The target is an alpha-glucosidase C-terminal domain-containing protein from Bacillus.

Target sequence: VITDGKYEIIDMKHPNVWVYTRKLEDEVLLVVNNFYEETITYSVPEEVRVNGMKQEILISNYEDSGEDIRNLILRPYESIVYRFTK

Starting minibinder: SLKRIREIIDVMIDNMKSFFKFYAEKKLSPEEMKEKMKKFIRKSAERFLKRLEKQVSEEERAEFEKEKEKLERLIDEFENEPPADVLENLLSQ

In silico complex, binder last:
């Protein structure tokens, strides 16, 4: 359980998403939540730097959640936790 | 598996805790925030549980139902008592 990583809200001004990271050493969790009852498109801002890291989905409430965090389609109330490791 | 159910509960708890931080920074009204929080938590949890149920063996069924009931109770308490100090107490359990 990742509860002691540094918490940081991402893209605070977006009207429909709640996105944050938790960072600890060589691990980054990226949590993306679509608060809206409609399907939206979303691009995780480039300030979330995960280039060269291994990406996996730890938990999602949908099957087949997108893996390109810069070009996501988020279904109603879709909640995804990505894990990045070096 | 039961380990995965516990991971989801831990993620849900973390989301609830971090949601208060998000709320404070967005400056949403308490009533608007309560409605969005209720709907999001209920709907997302329903989908998580639906996906997990497909993976539960007959031997695991009884334990799965116990964990599901625990999660549902936490969601109900969260929907009824959203103040930060009450939520923090729930998260510590």
């Amino acid at each position: 359980v990742i509860t002691d990583g540094k918490y940081e809200i991402i893209d605070m001004k977006h009207p429909n998403v709640w996105v944050y990271t938790r960072k600890l050493e060589d691990e980054v969790l990226l949590v993306v939540n679509n608060f809206y009852e409609e399907t939206i498109t979303y691009s995780v801002p480039e300030e979330v730097r995960v280039n060269g890291m291994k990406q996996e989905i730890l938990i999602s409430n949908y099957e087949d959640s997108g893996e390109d965090i810069r070009n996501l389609i988020l279904r109603p109330y879709e909640s995804i936790v990505y894990r990045f490791t070096k | 598996s039961l380990k995965r159910i516990r991971e989801i509960i831990d993620v849900m708890i973390d989301n609830m805790k971090s949601f208060f931080k998000f709320y404070a920074e967005k400056k949403l009204s308490p009533e608007e925030m309560k409605e969005k929080m209720k709907k999001f938590i209920r709907k997302s949890a329903e989908r998580f549980l639906k996906r997990l149920e497909k993976q539960v063996s007959e031997e695991e069924r009884a334990e799965f139902e116990k964990e599901k009931e625990k999660l549902e109770r936490l969601i109900d308490e969260f929907e009824n008592e959203p103040p930060a100090d009450v939520l923090e107490n729930l998260l510590s359990q």

Every structure here is predicted, and every verdict on binding is computed from those structures rather than measured.

## Variant 1: position 31

The first swap is E to A at position 31, in the binder's second helix. This variant likely binds on par with the starting design, which serves as the reference. Neither side chain makes lasting contact with the target, which probably explains why removing the charge matters so little. The swap is dropped.

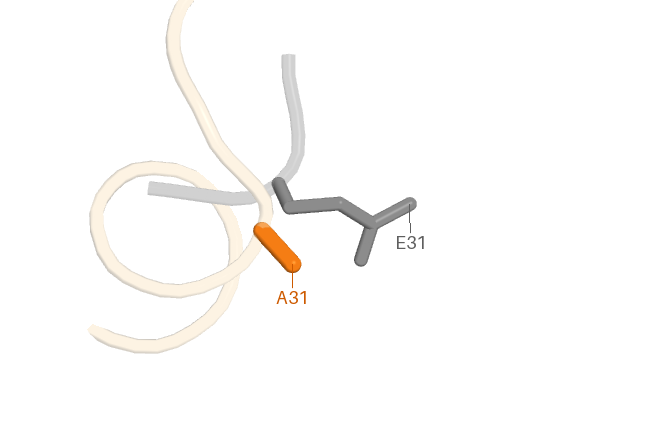
Binder position 31 changes from E (gray) to A (orange), with no target residue (blue in these close-ups) near enough to draw. Each close-up shows one of several predicted models, with close polar atoms joined by dashes; the discussion ignores those that don't recur across predictions.

## Variant 2: position 14

Next comes D to S at position 14, in the first helix. What this swap does, basically, is boost predicted binding.

The aspartate hydrogen-bonds to target Y20 and forms a salt bridge with target R22. Serine gives up the charge but hydrogen-bonds to both, and it also nestles against target I2 and bonds to its backbone. Binder D10 and I13 now touch target T3, and binder M37 meets target W18. A compact hydroxyl may let the helix settle closer while still satisfying its polar neighbors. This variant becomes the reference.

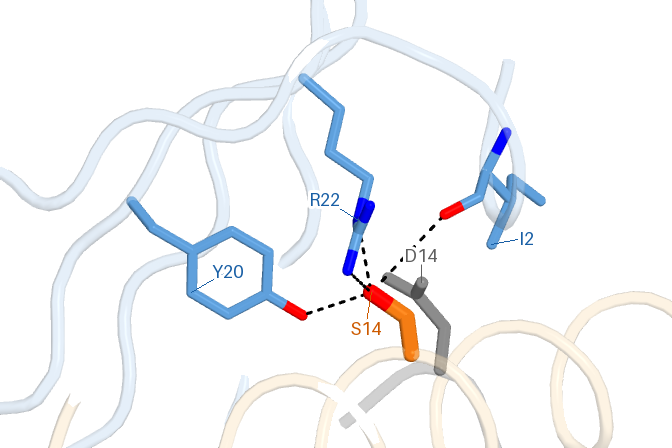
D to S at binder position 14, with target I2, Y20 and R22.

## Variant 3: positions 10, 14 and 48

This variant combines D to N at position 10, S to A at 14 and F to Y at 48. Following these swaps, the target is expected to be bound worse than by the reference.

Alanine has no hydroxyl, and the hydrogen bonds at position 14 vanish. Binder N10 only grazes target I2 and leaves T3. In the second helix, Y48 keeps the phenylalanine's contacts with target I59, S60, N61 and S79 and adds hydrogen bonding to S79. Losses along the first helix may outweigh that addition, though no swap is isolated. None is kept.

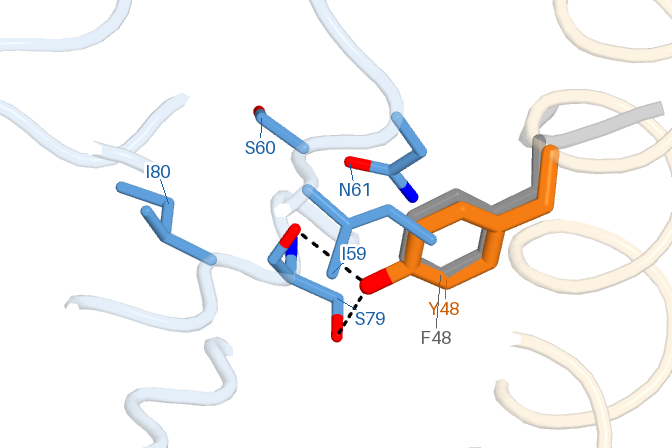
F to Y at binder position 48, with target I59, S60, N61 and S79.

## Variant 4: positions 18, 22 and 39

The swaps are S to P at position 18, F to M at 22 and K to V at 39. The predicted interaction with the target suffers, and the binder finds no reliable placement.

In the reference, binder S18 lies against target Y7 and W18, F22 against target I9, and K39 pairs with target E37. Proline is a natural suspect, since it breaks the backbone hydrogen bonding of a helix. The reference stays.

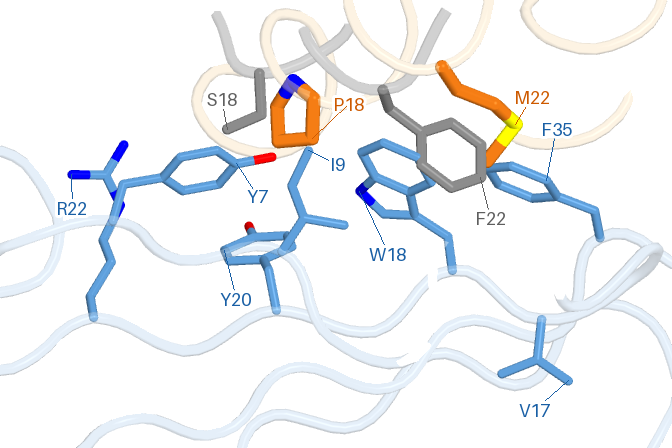
S to P at binder position 18 and F to M at 22, with target Y7, I9 and W18.

## Variant 5: positions 13, 14 and 21

Now the first helix gets I to Q at position 13, S to R at 14 and K to R at 21. Here's the deal with this variant: it is predicted to bind worse.

Binder Q13 loses the isoleucine's contact with target T3. R14 reaches T3 but makes none of the serine's hydrogen bonds, while R21 rests on target Y7 as the lysine does. A long, positive side chain plausibly fits badly beside target R22. These swaps are set aside.

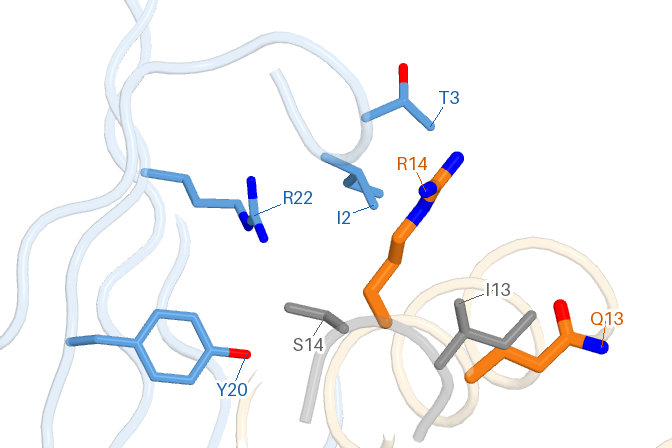
S to R at binder position 14 and I to Q at 13, with target I2, T3, Y20 and R22.

## Variant 6: positions 7, 19 and 22

This variant takes E to F at position 7, F to S at 19 and F to H at 22. Its modelled grip on the target loosens, and no trustworthy complex emerges.

In the reference, binder E7 touches target I2, F19 brushes target W18 and F22 leans on target I9. Making both phenylalanines polar at once may strip too much hydrophobic surface from the helix, but there are no new contacts to check. The reference stands.

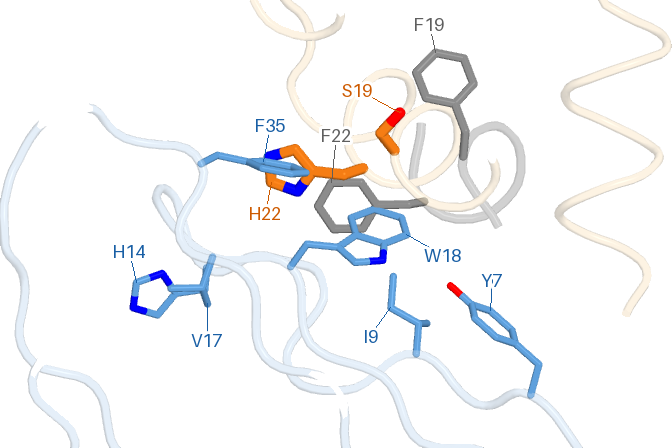
F to H at binder position 22 and F to S at 19, with target I9, W18 and F35.

## Variant 7: position 48

The swap is F to L at position 48. The binder is likely on par with the reference.

Leucine still covers target I59 and N61, but no longer reaches S60 or S79. Binder D10 and I13 also slip off the start of the target chain. A smaller hydrophobic side chain seems sufficient here, although the swap is not adopted at this point.

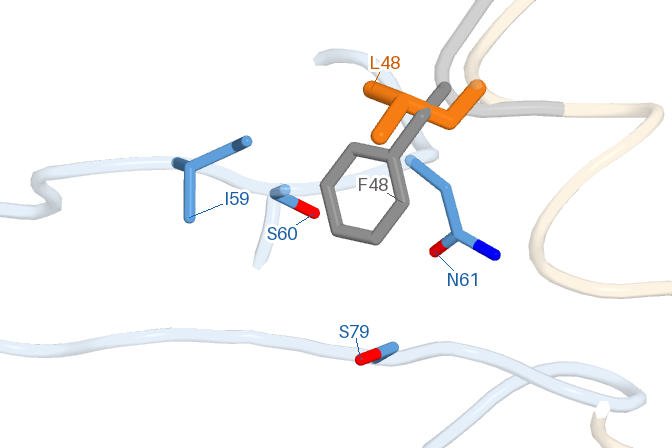
F to L at binder position 48, with target I59, S60, N61 and S79.

## Variant 8: positions 37, 43 and 48

The second helix receives M to V at position 37, K to N at 43 and F to L at 48. Together they reduce predicted binding, leaving the binder's position uncertain.

In the reference, binder M37 contacts target W18 and K43 lies along target Y77. Since L48 is tolerated alone, suspicion falls on the other swaps or the combination. Valine and asparagine are shorter than what they replace, and less comfortable in a helix. Nothing carries forward.

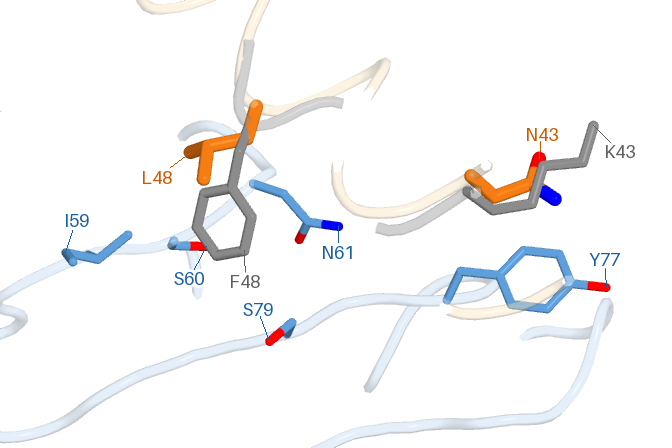
F to L at binder position 48 and K to N at 43, with target I59, N61 and Y77.

## Variant 9: position 39

After K to V at position 39, the target should be bound about as well as by the reference, according to the prediction.

The salt bridge to target E37 disappears, and valine sits against target Y77 instead. Either the exposed charge pair is worth little or the new packing makes up for it. This also suggests V39 alone does not explain variant 4. The reference keeps its lysine.

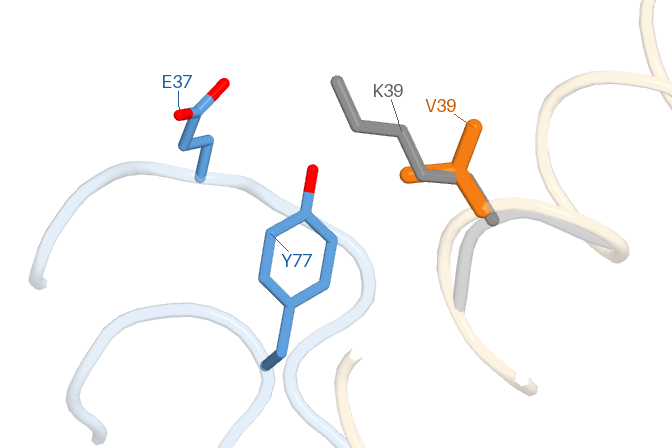
K to V at binder position 39, with target E37 and Y77.

## Variant 10: position 4

With R to K at position 4, near the start of the first helix, the computed interaction is essentially unaffected.

In the reference, the arginine only skims target L58, whereas lysine hydrogen-bonds to its backbone. Both side chains are long, flexible and positive, and the added bond brings no clear benefit. R4 stays.

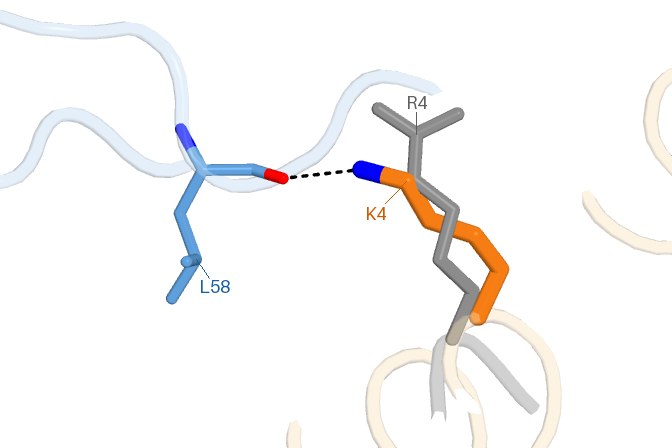
R to K at binder position 4, with target L58.

## Variant 11: positions 7, 25 and 48

This variant has E to Q at position 7, E to S at 25 and F to L at 48. The verdict: it is predicted to bind the target worse.

Binder Q7 has only a glancing contact with target I2 and L58, and S25, like the glutamate, hardly meets target M12. L48 behaves as it does alone, and binder F19 picks up target F35. The contacts resemble those of variant 7 and don't clearly explain the decline. The swaps are discarded.

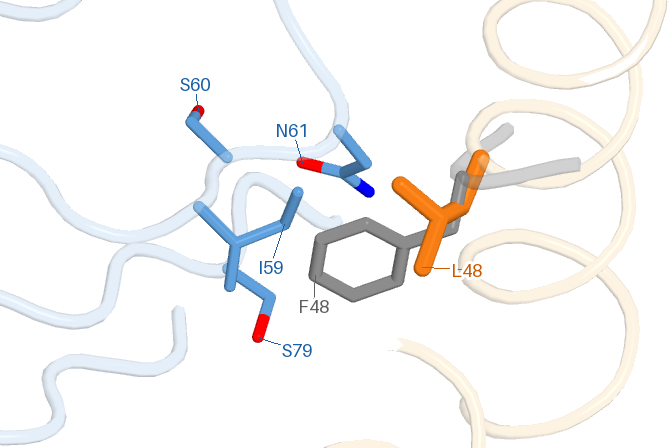
F to L at binder position 48, with target I59, S60, N61 and S79.

## Variant 12: position 25

The swap is E to L at position 25, late in the first helix. The predicted grip neither tightens nor loosens.

Leucine settles against target I9 and M12, where glutamate makes only a faint contact with M12. The hydrophobic match looks sensible, but this patch may be too peripheral to matter. E25 remains.

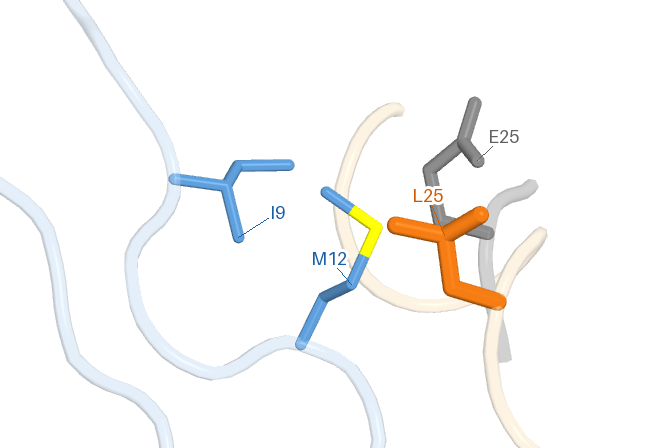
E to L at binder position 25, with target I9 and M12.

## Variant 13: positions 15, 39 and 51

Here the swaps are N to A at position 15, K to L at 39 and R to K at 51. The binder is likely looser than the reference, with no dependable binding pose.

In the reference, binder N15 touches target W18 and hydrogen-bonds to Y20 and N33. Binder R51 lies across target N61, Y62 and E63, bonding to the backbone of S60 and Y62. Alanine cannot make the asparagine's bonds, and lysine lacks arginine's broad, flat hydrogen-bonding tip. Position 39 already tolerates valine, so these are the likelier causes. The reference is unchanged.

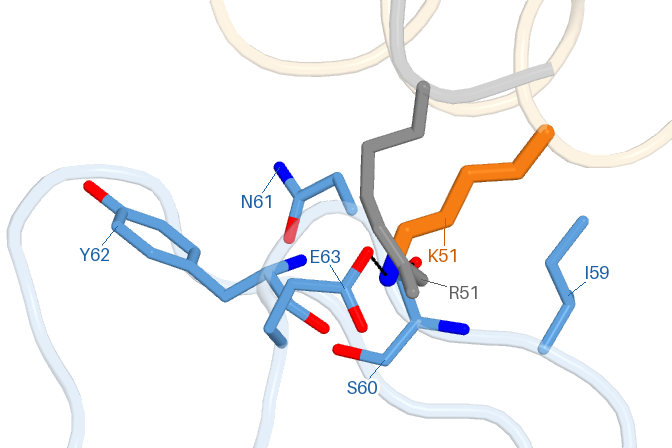
R to K at binder position 51, with target S60, N61, Y62 and E63.

## Variant 14: positions 19, 48 and 69

This variant brings F to A at position 19, F to L at 48 and E to R at 69. What these swaps do is boost predicted binding, by a large margin.

The binder shifts on the target. Binder A19 sits against target F35, whereas the phenylalanine only brushes W18, and L48 covers target I59, S60 and N61. Binder K3 gains a salt bridge to target E27, and V11 moves from target V81 to V31, though binder E7 ends up near the like-charged E27. Position 69, in the third helix, stays off the interface.

Less bulk may let the helices seat differently. Still, L48 alone is neutral and the other swaps are never isolated, so the credit belongs to the set. This becomes the reference.

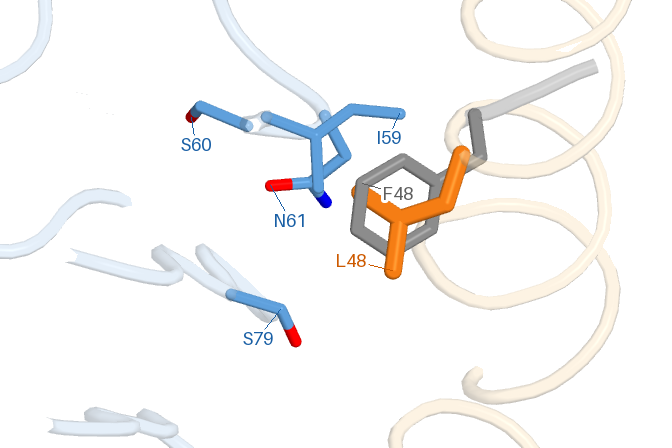
F to L at binder position 48, with target I59, S60, N61 and S79.

## Variant 15: positions 7, 19 and 23

Next are E to R at position 7, A to K at 19 and Y to Q at 23. Following these swaps, the target is expected to be bound far worse than by the new reference.

The pose moves. Binder R7 forms a salt bridge with target E27, but approaches the positive target R83, and binder K3 loses its own bridge. K19 contacts target W18 instead of F35. Q23 loses the tyrosine's packing on target F35 and Y36 and its hydrogen bond to the F35 backbone. Giving up that aromatic patch is a plausible cost. None of this is kept.

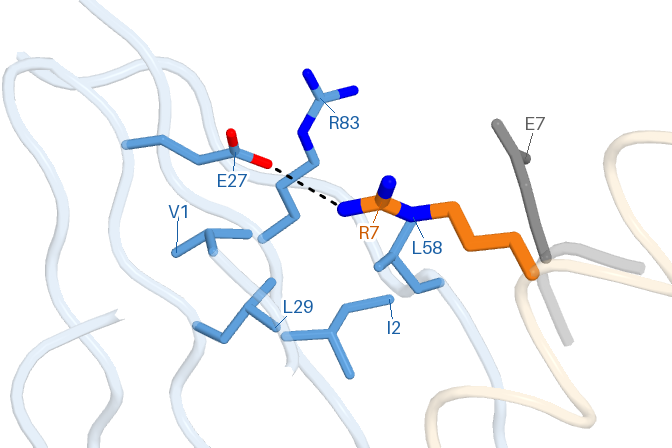
E to R at binder position 7, with the old binder laid onto the new pose, near target I2, E27, L58 and R83.

## Variant 16: positions 7, 8 and 10

The swaps are E to N at position 7, I to M at 8 and D to E at 10. The modelled interaction suffers badly.

Binder N7 removes the repulsion with target E27 but makes no lasting contact, and M8 stays on target I59. E10 keeps its charge yet loses the salt bridge to target R22. As the binder shifts, K3 parts from target E27 and R4 from the L58 backbone. This end of the helix seems sensitive to side-chain length and shape. The reference holds.

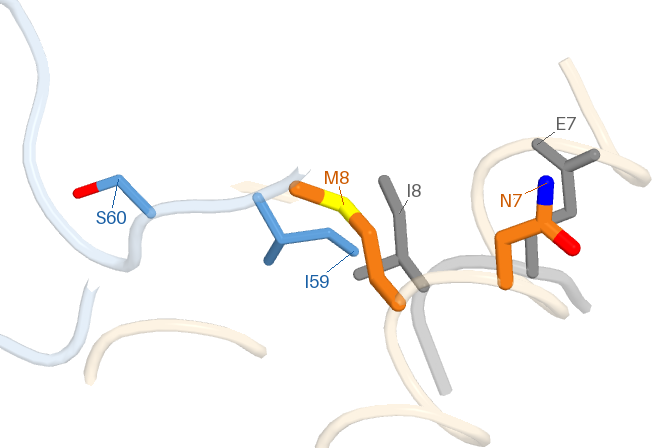
E to N at binder position 7 and I to M at 8, with the old binder laid onto the new pose, near target I59 and S60.

## Variant 17: positions 7, 15 and 51

This variant has E to M at position 7, N to R at 15 and R to L at 51. Here's the deal: it is predicted to bind far worse, and cannot be placed with confidence.

Binder E7 has no favorable contact to lose. Arginine, though, is probably too large for the spot where N15 bonds to target Y20 and N33. Leucine cannot reproduce R51's hydrogen bond to the target S60 backbone or its salt bridge to E63. As in variant 13, positions 15 and 51 change together, so their effects can't be separated. The swaps are dropped.

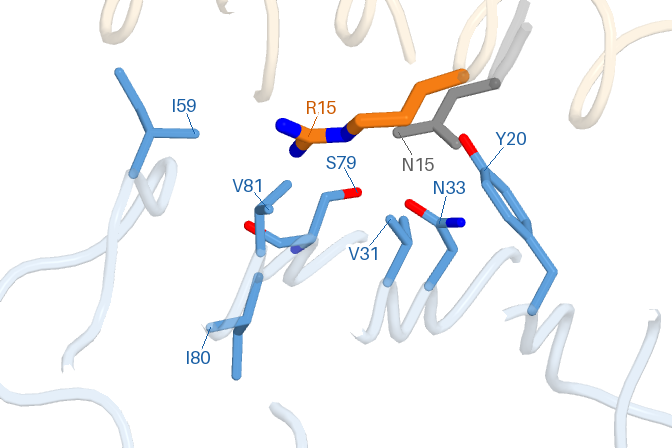
N to R at binder position 15, with target Y20, V31, N33 and S79.

## Variant 18: positions 6, 39 and 52

The swaps are R to I at position 6, K to E at 39 and L to I at 52. The predicted grip on the target loosens.

Position 6 stays clear of the target, and position 52 only skims target I59 either way. Binder E39 hydrogen-bonds to target Y77 but faces the like-charged E37, which now pairs with binder K36. Binder R4 loses its bond to the target L58 backbone and nears R83. Since neutral valine is tolerated at 39 in variant 9, added repulsion may matter more than the missing lysine. The reference stays.

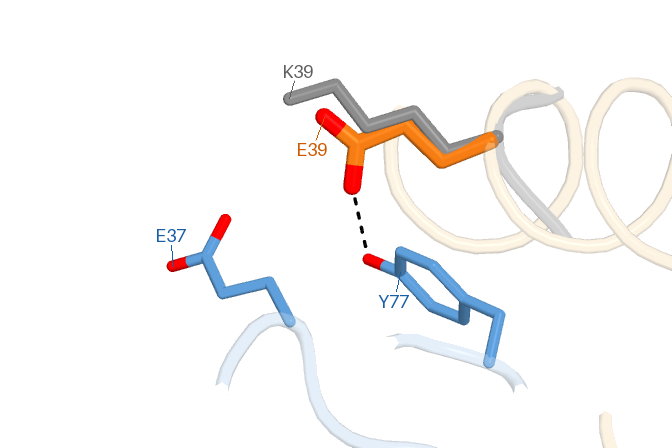
K to E at binder position 39, with target E37 and Y77.

## The design and its target

The best design overall is variant 14, predicted to bind far better than the start, with a confidently modelled interface. It carries D to S at position 14, F to A at 19, F to L at 48 and E to R at 69.

Final sequence: SLKRIREIIDVMISNMKSAFKFYAEKKLSPEEMKEKMKKFIRKSAERLLKRLEKQVSEEERAEFEKEKRKLERLIDEFENEPPADVLENLLSQ

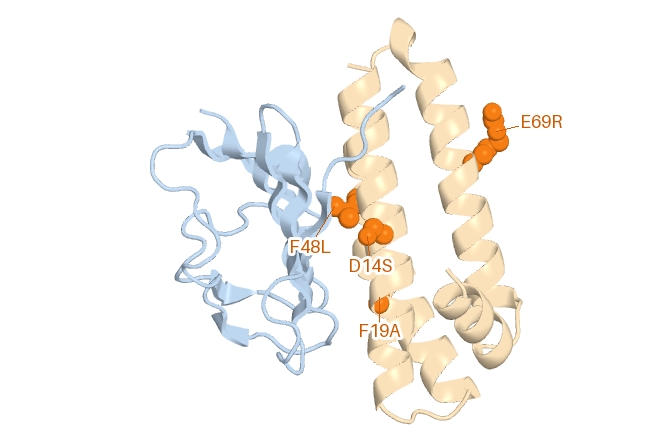
The final complex, with the target in pale blue, the binder in pale orange and the side chains that differ from the start as orange spheres.

The predictions favor a binder that covers two nonpolar patches. Binder A19, F22, Y23 and F40 gather around target F35, with Y36 and Y77 alongside, which suggests aromatic side chains at 22, 23 and 40 and a small one at 19. Binder I8 and L48 cover target I59 while V11 meets target V31, and medium-sized hydrophobic side chains suit these positions.

Among polar residues, the predictions favor keeping N15 for target Y20 and N33, and R51 for the target stretch from I59 to E63. Binder K3, D10 and K39 supply opposite charges for target E27, R22 and E37. Serine at 14 is the only swap that helps on its own, though it makes no steady contact in the final pose. Changes at 4, 25 and 31 make little difference.

The predictions argue against proline within the first helix, long positive side chains at 14, 15 or 19, a negative charge at 39, and loss of the aromatic rings at 22 and 23. These cautions come from combined swaps, so each remains an inference.